Interviewer: The binder covers a mostly helical surface of ImmR, an HTH-type transcriptional regulator from Bacillota, where charged side chains lie alongside a hydrophobic patch.

The target sequence is: MYRRIRDLREDKDLTQREMGKILNCSQRVYSNYERGDLDIPTDILIKLARFYNTTTDYILGLTDKKERQ

The starting antibody Fv is: VH: QVQLVQSGAEVKKPGASVKVSCKASGYTFTSYAMNWMRQAPGQGLEWMGWIFIEFNFKTYADKFQGRVTFTLDTSISTAYMELSRLRSDDTAVYYCARDDNNTEALDYWGQGTLVTVSS VL: DVVMTQSPLSLPVTLGQPASISCRSSQSLLSKDGKDYLHWYLQKPGQSPQLLIYLVSNRFSGVPDRFSGSGSGTDFTLKISRVEAEDVGVYYCMQTLRRPYTFGQGTKLEIK

Predicted complex (target, then binder):
């Protein structure tokens, strides 16, 4: 479970429905990504990193550095 | 070097609409969000909303919901803000400003566009 | 809405002396990432605002080191160690944690 995508969303004051619109998926599918009930496709992971201007490593918990270098 | 150049001043009558352009240069236009603010004469700054350009995702402050529309022409790196049903208290300088959608700081601002609404 | 309150609203300062501007938010600006989403801008006379400090204490590129920011949670301070003539203008704090993003009322710094 990758808690950081929930934290990133909540810190931007966005709903799961709004994230579905951004990622072009349903709210239910997005909710499953957040909970870890569904594996995040690589292209969705890249979109999340671009949207939040962060790294895939940060989203996956492999670094604590949120900013891109 | 990052630059945001806005369209010129406008004089409008109540009930009309105004569309302000903001042309970006010196950076990858689609990688950032564009924010819109206004400042009434002698007053402080008021946030109107933002658009994240790559995703065409828009957020409007509730106060402007239903009257403001953000649009884009990515072929010329230009963002637009249209405000409809103008009233005299919409008289202000309108600003665009860029943010990186991470720190949320507004690092570069346009020069401002004065919109005057008078009968 | 998060209300941002600046004090003082008018700040006359003698050249070369320090200045301090307070910004208080009606809610904590601390995010889950451990950062406070509070920024400072200067609007010089006749100009658009320019970024001074982001995320409480980080100076934006080209901002002199006489500007510093501090604080956390709901209380934040901008300090100018030695005021120069070019520092005249209106200073705004801004929060970007909760929609709508909101600014303080502004602090007008003048040389007396």
């Amino acid at each position: 479970m990758y808690r950081r995508i929930r934290d990133l969303r909540e810190d931007k004051d966005l709903t799961q429905r709004e994230m579905g619109k951004i990622l072009n998926c349903s709210q239910r599918v997005y909710s499953n990504y957040e909970r870890g009930d569904l594996d995040i496709p690589t292209d969705i992971l890249i979109k999340l990193a671009r949207f939040y201007n962060t790294t895939t490593d940060y989203i996956l918990g492999l670094t604590d550095k949120k900013e891109r270098q | 070097q990052v630059q945001l150049v806005q369209s010129g001043a406008e004089v409008k009558k109540p009930g009309a609409s105004v569309k302000v352009s903001c042309k970006a240069s010196g950076y990858t236009f689609t990688s950032y969000a564009m924010n819109w603010m206004r400042q009434a004469p002698g007053q402080g700054l008021e946030w109107m909303g933002w658009i994240f350009i790559e995703f065409n995702f828009k957020t409007y402050a509730d106060k402007f919901q239903g009257r403001v529309t953000f649009t884009l022409d990515t072929s010329i790196s230009t963002a637009y803000m249209e405000l409809s049903r103008l009233r005299s208290d919409d008289t202000a300088v309108y600003y665009c400003a860029r943010d990186d959608n991470n720190t949320e700081a507004l690092d570069y601002w346009g020069q401002g566009t004065l919109v005057t609404v008078s009968s | 809405d998060v209300v941002m309150t600046q004090s003082p609203l008018s700040l006359p300062v003698t050249l070369g002396q320090p200045a301090s501007i307070s910004c208080r938010s009606s809610q904590s600006l601390l995010s889950k990432d451990g950062k406070d989403y509070l920024h400072w801008y200067l609007q010089k006379p006749g100009q658009s605002p320019q970024l001074l400090i982001y995320l409480v204490s980080n100076r934006f590129s080209g901002v002199p080191d006489r500007f510093s920011g501090s604080g956390s949670g709901t209380d934040f301070t901008l300090k100018i160690s030695r005021v120069e003539a070019e520092d005249v203008g209106v200073y705004y704090c801004m929060q970007t944690l909760r929609r709508p993003y909101t600014f303080g009322q502004g602090t007008k710094l003048e040389i007396k």

How should we read the comparisons?

Designer: The structures are all modeled, so every effect on binding is a prediction rather than a measurement. HC and LC mark the binder's heavy and light chains, each numbered sequentially. Every trial starts from the baseline, the best design so far.

Interviewer: What happens with HC Glu54 to Ile, HC Glu104 to Asp and LC Arg98 to Ile?

Designer: Predicted affinity falls sharply. In the baseline, HC Glu54 and HC Glu104 form salt bridges with target Arg50 and Lys12, respectively, and LC Arg98 hydrogen-bonds to the backbone of target Glu10. Isoleucine cannot supply such polar contacts, and aspartate has less reach. But the variant cannot be placed reliably, and no single edit can be blamed.

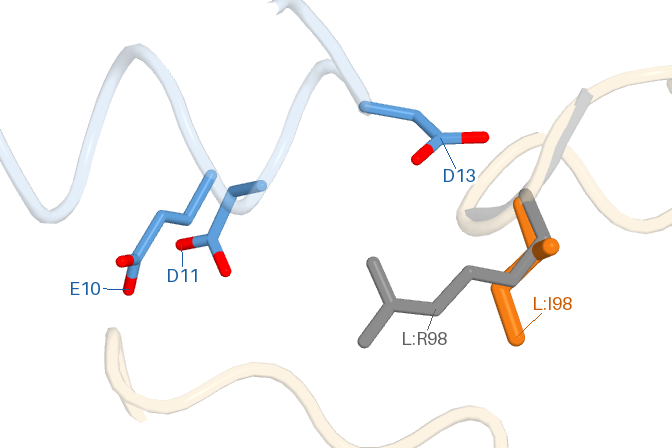
LC Arg98 to Ile is overlaid on the earlier pose, with the old side chain gray, the new one orange, and target Glu10, Asp11 and Asp13 blue. Dashes in these pictures mark polar contacts in a single prediction; the text goes by what most predictions agree on, which may be fewer bonds.

Interviewer: And HC Glu54 to Ser, HC Phe55 to Ile and LC Arg99 to Leu?

Designer: That set is computed to be strongly unfavorable, and its binding geometry is uncertain. It removes the acid paired with target Arg50, the ring resting against target Ile22, Lys47 and Phe51, and the arginine engaging target Asp13 and Glu18. Any of these losses could matter.

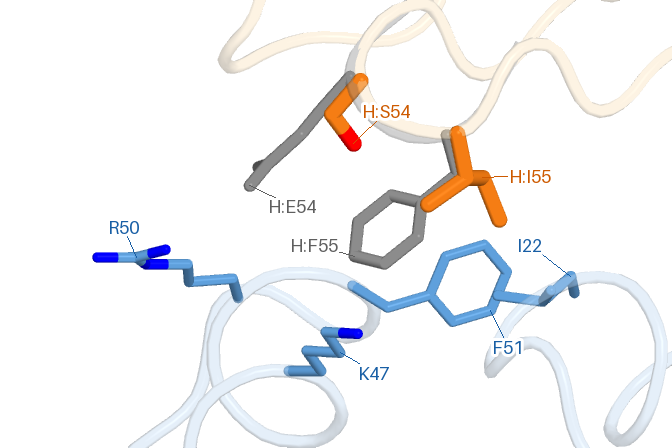
HC Phe55 to Ile and HC Glu54 to Ser are overlaid on the earlier pose near target Ile22, Lys47, Arg50 and Phe51.

Interviewer: What about HC Glu104 to His alone?

Designer: Predicted affinity is about the same, so the baseline stays. The salt bridge to target Lys12 becomes a hydrogen bond, suggesting that a negative charge is dispensable here. Elsewhere, LC Arg99 gains a salt bridge with target Asp13, while HC Asp100 and HC Asn102 lose contacts with target Asn53.

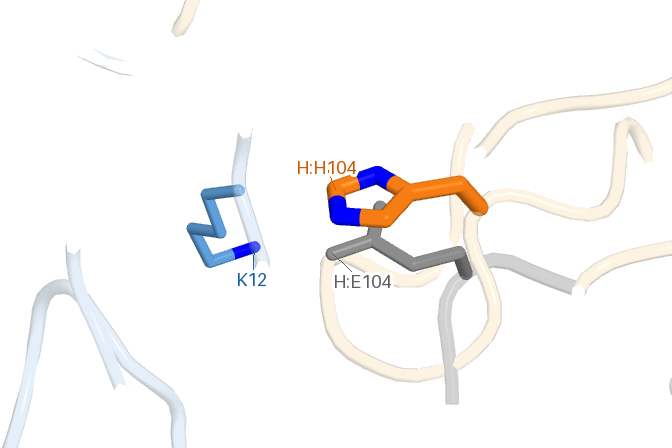
HC Glu104 to His is shown beside target Lys12.

Interviewer: How do HC Phe57 to Asp, HC Glu104 to Asp and LC Arg99 to His fare?

Designer: Predicted affinity falls steeply. HC Phe57 originally lies against target Leu14, Glu18 and Ile22. Putting an acid near Glu18 while removing its arginine partner could cause repulsion, though there is no dependable model of the complex to confirm that.

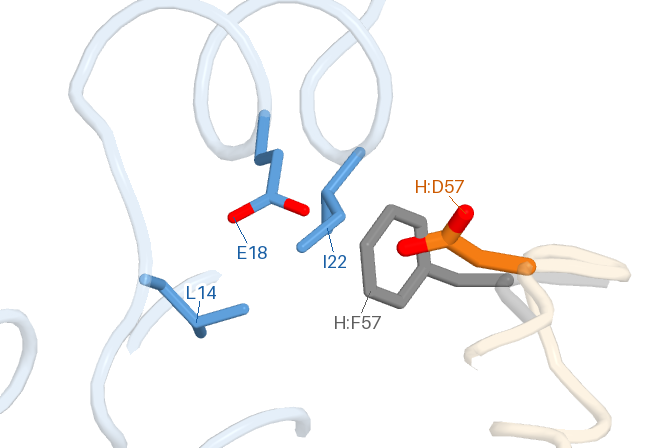
HC Phe57 to Asp is overlaid on the earlier pose near target Leu14, Glu18 and Ile22.

Interviewer: Suppose HC Glu104 to His comes with LC Lys32 to Ser and LC Leu97 to Met?

Designer: Predicted affinity rises, and all three enter the baseline. LC Ser32 gives up lysine's salt bridge to target Glu10 but adds a hydrogen bond to target Asp11, keeping the backbone bond there and the contact with target Asp7. HC His104 again hydrogen-bonds to target Lys12, and LC Met97, like leucine, only grazes the target. The small hydroxyl may suit this acidic patch, but its share is not isolated.

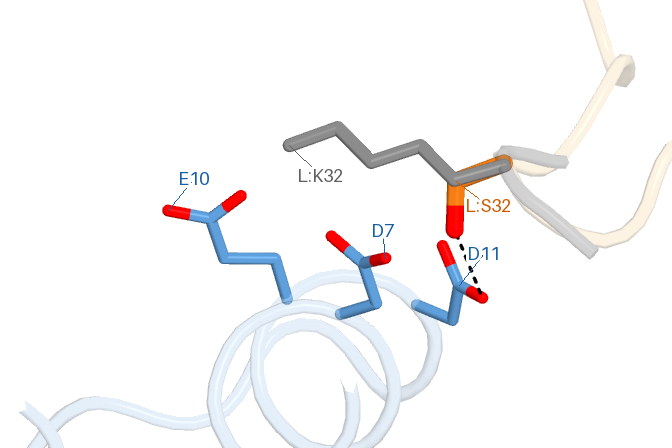
LC Lys32 to Ser is shown with target Asp7, Glu10 and Asp11.

Interviewer: What comes of HC Phe52 to Leu, HC Phe57 to Trp and LC Ser31 to Asn?

Designer: The combination is computed to be unfavorable. It alters the ring against target Phe51, the ring against target Leu14, Glu18 and Ile22, and the serine bonded to target Asp11. The new shapes may fit less well, but the variant's placement is too uncertain to say.

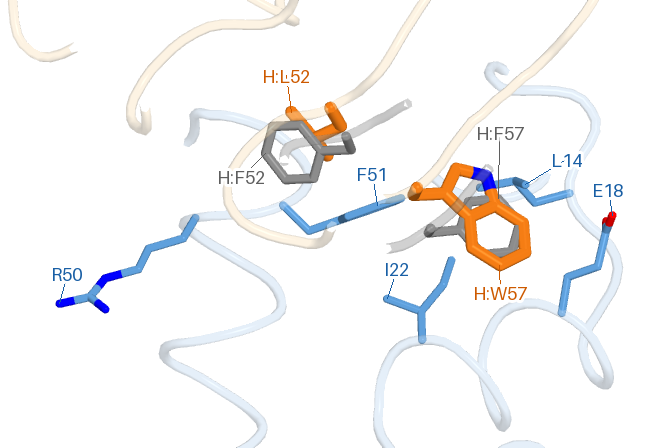
HC Phe57 to Trp and HC Phe52 to Leu appear with target Leu14, Glu18, Ile22, Arg50 and Phe51.

Interviewer: And HC Asn102 to Ser?

Designer: Predicted affinity holds roughly steady, and the edit is not kept. Asparagine lies against target Asn53 and hydrogen-bonds to its backbone, whereas the shorter serine hardly reaches it. Those contacts seem to add little in this setting.

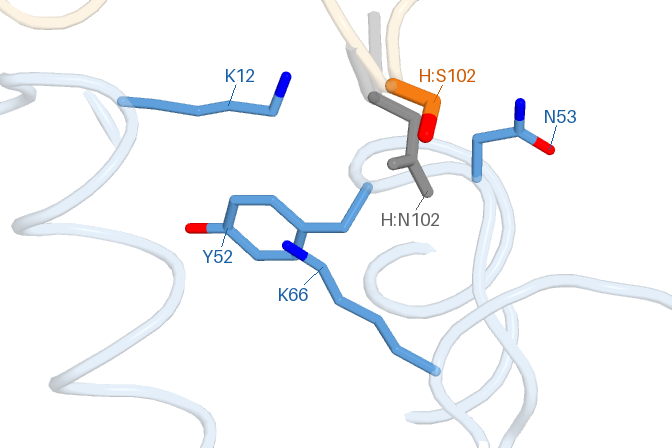
HC Asn102 to Ser is shown with target Lys12, Tyr52, Asn53 and Lys66.

Interviewer: What does LC Tyr37 to Arg do?

Designer: It is computed to be strongly favorable and joins the baseline. The contacts do not explain why. A hydrogen bond to target Lys66 gives way to a positive charge near that lysine, ordinarily a liability. LC Ser31 trades its hydrogen bond to target Asp11 for simple contact, and HC Asp100 and HC Asn102 lose hydrogen bonds to target Asn53.

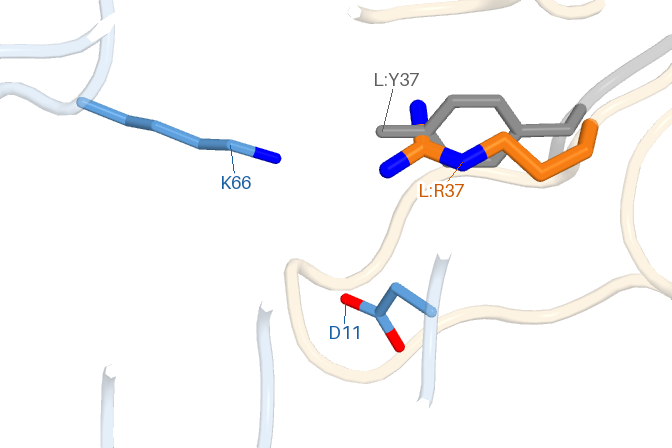
LC Tyr37 to Arg appears beside target Asp11 and Lys66.

Interviewer: How about LC Ser31 to Asn by itself?

Designer: Predicted affinity falls, so serine stays. Asparagine keeps the contact with target Asp11 and adds a hydrogen bond, while LC Asp33 no longer sits close to that acid. Both changes look helpful, leaving the result unexplained.

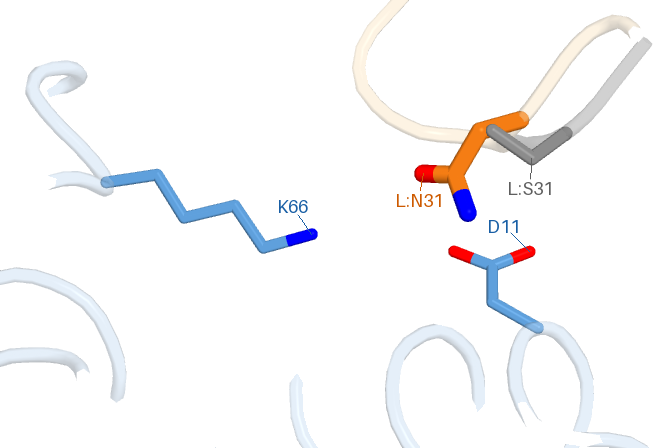
LC Ser31 to Asn is shown with target Asp11 and Lys66.

Interviewer: What follows from HC Asp99 to Ala, HC Asn102 to Ser and LC Asp36 to Ser?

Designer: Together they are computed to be favorable, and all carry forward. HC Ser102 settles against target Asn53, which the asparagine now only brushes. The other edited positions have no steady target contact before or after. HC Trp50 gains contact with target Lys12 and Leu14, and HC Phe57 shifts from target Leu14 to Lys21, although HC Asn101 and HC His104 lose hydrogen bonds to Lys12. Removing the acids may help indirectly, but this trial cannot separate the edits.

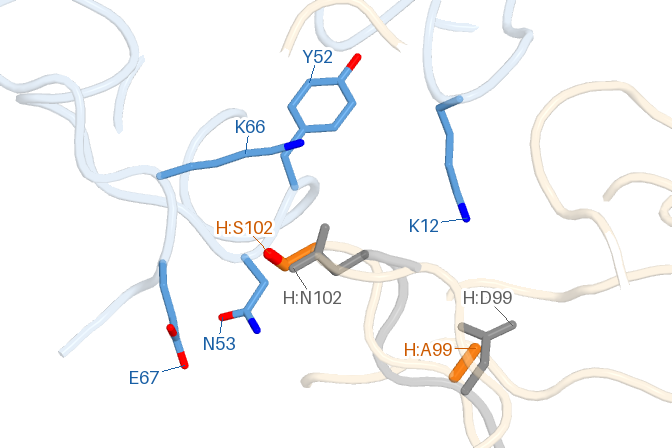
HC Asn102 to Ser and HC Asp99 to Ala appear with target Lys12, Tyr52, Asn53, Lys66 and Glu67.

Interviewer: And HC Ala105 to Ser?

Designer: Predicted affinity is essentially unchanged, and alanine remains. Neither side chain consistently reaches the target, so the hydroxyl apparently has nothing there to engage.

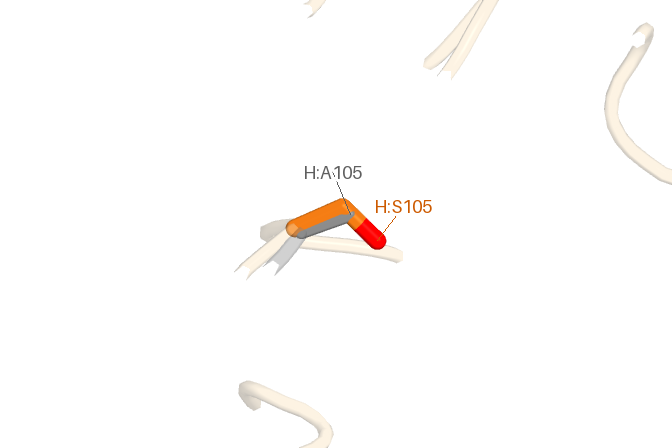
HC Ala105 to Ser is shown with no target residue close enough to draw.

Interviewer: What happens with HC Phe57 to Val?

Designer: Predicted affinity falls a long way. The ring spans target Glu18, Lys21 and Ile22, but valine reaches only Ile22. Contacts around target Lys12 also rearrange, and HC Asp100 loses its bond to target Asn53. A broad ring probably suits this spot because it can cover the carbon stems of charged residues as well as the isoleucine.

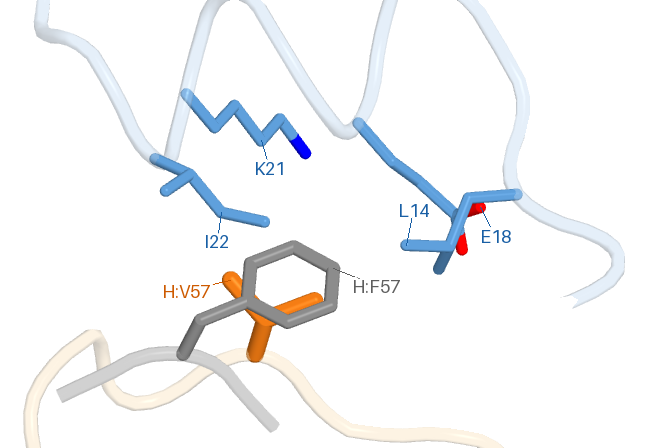
HC Phe57 to Val is shown against target Leu14, Glu18, Lys21 and Ile22.

Interviewer: And HC Phe57 to Tyr?

Designer: This edit is computed to be unfavorable, so phenylalanine stays. Tyrosine preserves the ring's contacts and adds a hydrogen bond to target Glu18, so coverage alone cannot explain the preference. Perhaps stripping water from the hydroxyl and the acid costs more than the bond returns.

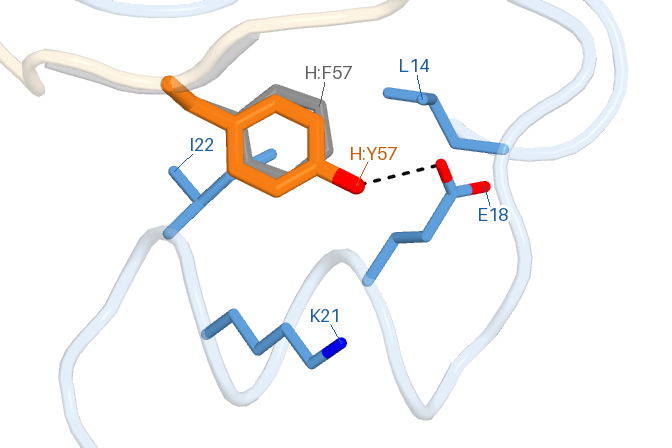
HC Phe57 to Tyr is shown against target Leu14, Glu18, Lys21 and Ile22.

Interviewer: What about HC Thr59 to Asn?

Designer: Predicted affinity falls. Threonine's glancing contact with target Glu18 disappears, as does a hydrogen bond from LC Tyr101 to target Lys12. The threonine may matter mainly by supporting its neighbors.

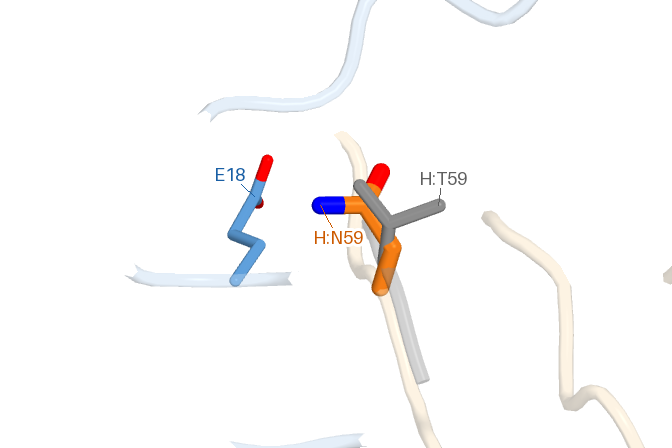
HC Thr59 to Asn appears near target Glu18.

Interviewer: How do HC Asp100 to Thr, HC Asn101 to Met and LC Ser31 to Tyr fare?

Designer: They are computed to be highly unfavorable. HC Thr100 loses the hydrogen bond to target Asn53. HC Met101 lies against target Lys12, Phe51 and Tyr52 and bonds to Lys12 through its backbone, but lacks asparagine's side-chain bonds to Lys12 and the Phe51 backbone. LC Tyr31 adds a bond to target Glu10, while some packing is lost elsewhere. The missing polar contacts may outweigh the gains, though no edit is isolated.

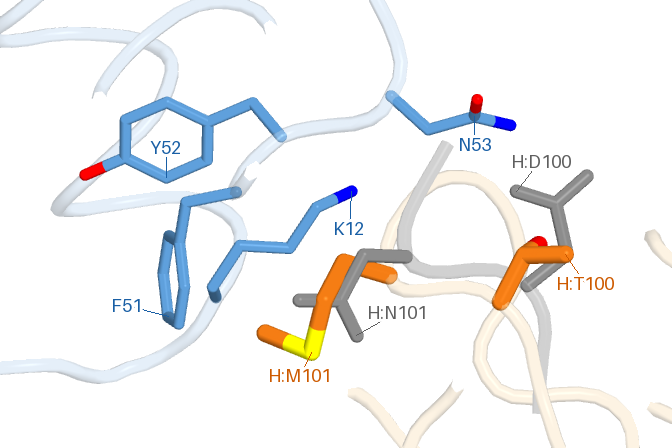
HC Asn101 to Met and HC Asp100 to Thr appear with target Lys12, Phe51, Tyr52 and Asn53.

Interviewer: And HC Phe52 to Met, HC Asp100 to Gln and HC Asn101 to Tyr?

Designer: Again predicted affinity falls sharply. HC Met52 still meets target Phe51, but HC Gln100 lets go of target Asn53, and HC Tyr101 offers just a backbone bond to target Lys12. HC Trp50 and HC Phe55 lose some packing too. Both this trial and the previous one suggest that short polar side chains suit HC positions 100 and 101, although the accompanying edits could contribute.

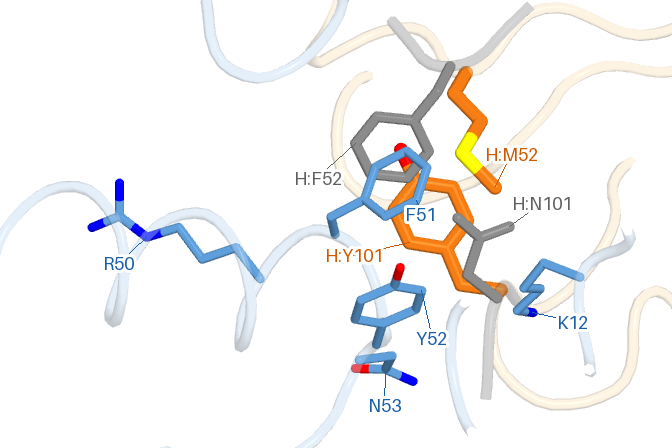
HC Asn101 to Tyr and HC Phe52 to Met appear with target Lys12, Arg50, Phe51, Tyr52 and Asn53.

Interviewer: What does HC Ile53 to Pro do?

Designer: Predicted affinity rises, and proline enters the baseline. Neither residue has a lasting target contact. Elsewhere, HC Ser102 gains a backbone-to-backbone hydrogen bond with target Tyr52, while HC Trp50 loses packing against target Lys12 and LC Arg99 against target Asp13. Proline restricts the backbone and may favor a useful loop shape, but that is an inference.

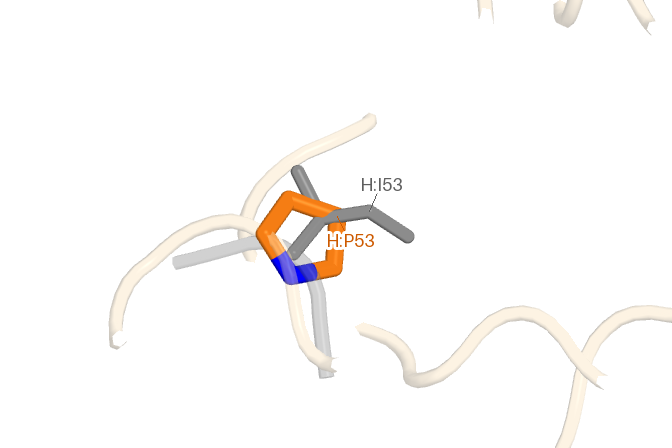
HC Ile53 to Pro is shown with no target residue close enough to draw.

Interviewer: And HC Ser102 to Glu?

Designer: It is computed to be very unfavorable, so serine stays. Serine's backbone bond to target Tyr52 and contact with target Asn53 vanish, and the new acid sits near target Glu67. HC Asp100 and HC Asn101 also lose their bonds to target Asn53 and Phe51, respectively. Since neutral asparagine and serine are both tolerated, the added charge and length plausibly disturb the loop.

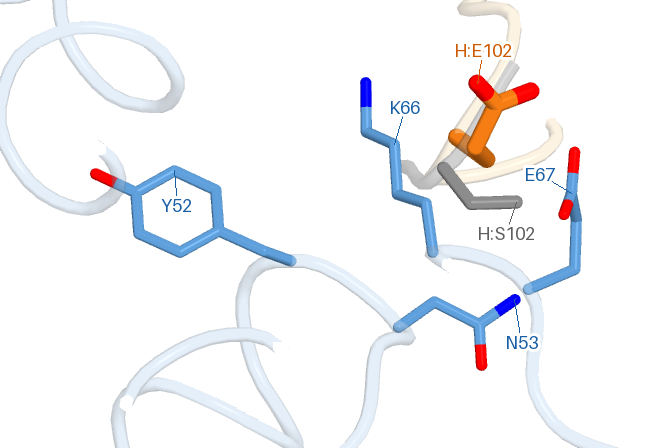
HC Ser102 to Glu is shown with target Tyr52, Asn53, Lys66 and Glu67.

Interviewer: Which design comes out best overall?

Designer: The current baseline, whose predicted affinity is far above the start's. Its HC carries Ile53 to Pro, Asp99 to Ala, Asn102 to Ser and Glu104 to His. Its LC carries Lys32 to Ser, Asp36 to Ser, Tyr37 to Arg and Leu97 to Met. The interface is modeled with confidence.

Its sequence is: VH: QVQLVQSGAEVKKPGASVKVSCKASGYTFTSYAMNWMRQAPGQGLEWMGWIFPEFNFKTYADKFQGRVTFTLDTSISTAYMELSRLRSDDTAVYYCARADNSTHALDYWGQGTLVTVSS VL: DVVMTQSPLSLPVTLGQPASISCRSSQSLLSSDGKSRLHWYLQKPGQSPQLLIYLVSNRFSGVPDRFSGSGSGTDFTLKISRVEAEDVGVYYCMQTMRRPYTFGQGTKLEIK

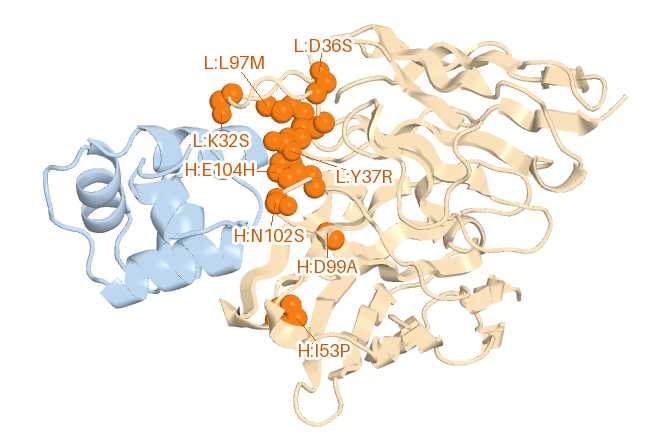
The whole final complex shows the target in pale blue and the binder in pale orange, with side chains that differ from the start as orange spheres.

Interviewer: So what does this target want from a binder?

Designer: The predictions favor aromatic cover over target Leu14, Ile22 and Phe51, supplied by HC Trp50, Phe52, Phe55 and Phe57. The clearest evidence is at HC position 57, where phenylalanine beats both valine and tyrosine. Along target Phe51 to Asn53, they favor short polar residues: HC Asp100, Asn101 and Ser102.

At target Asp11, the favored design uses small serines at LC positions 31 and 32. It retains LC Arg98 at the target Glu10 backbone, plus salt bridges from LC Arg99 to target Asp13 and Glu18, HC Glu54 to target Arg50, and LC Asp33 and Lys35 to target Lys66 and Glu67, though none is tested alone. LC Arg37 and HC Pro53 are each favored for reasons their own contacts do not reveal.

The predictions argue against shrinking HC Phe57, placing glutamate at HC position 102 and, less certainly, enlarging HC Asn101. They also caution against choosing an edit just for an extra hydrogen bond, since LC Asn31 and HC Tyr57 each add one while predicted affinity falls.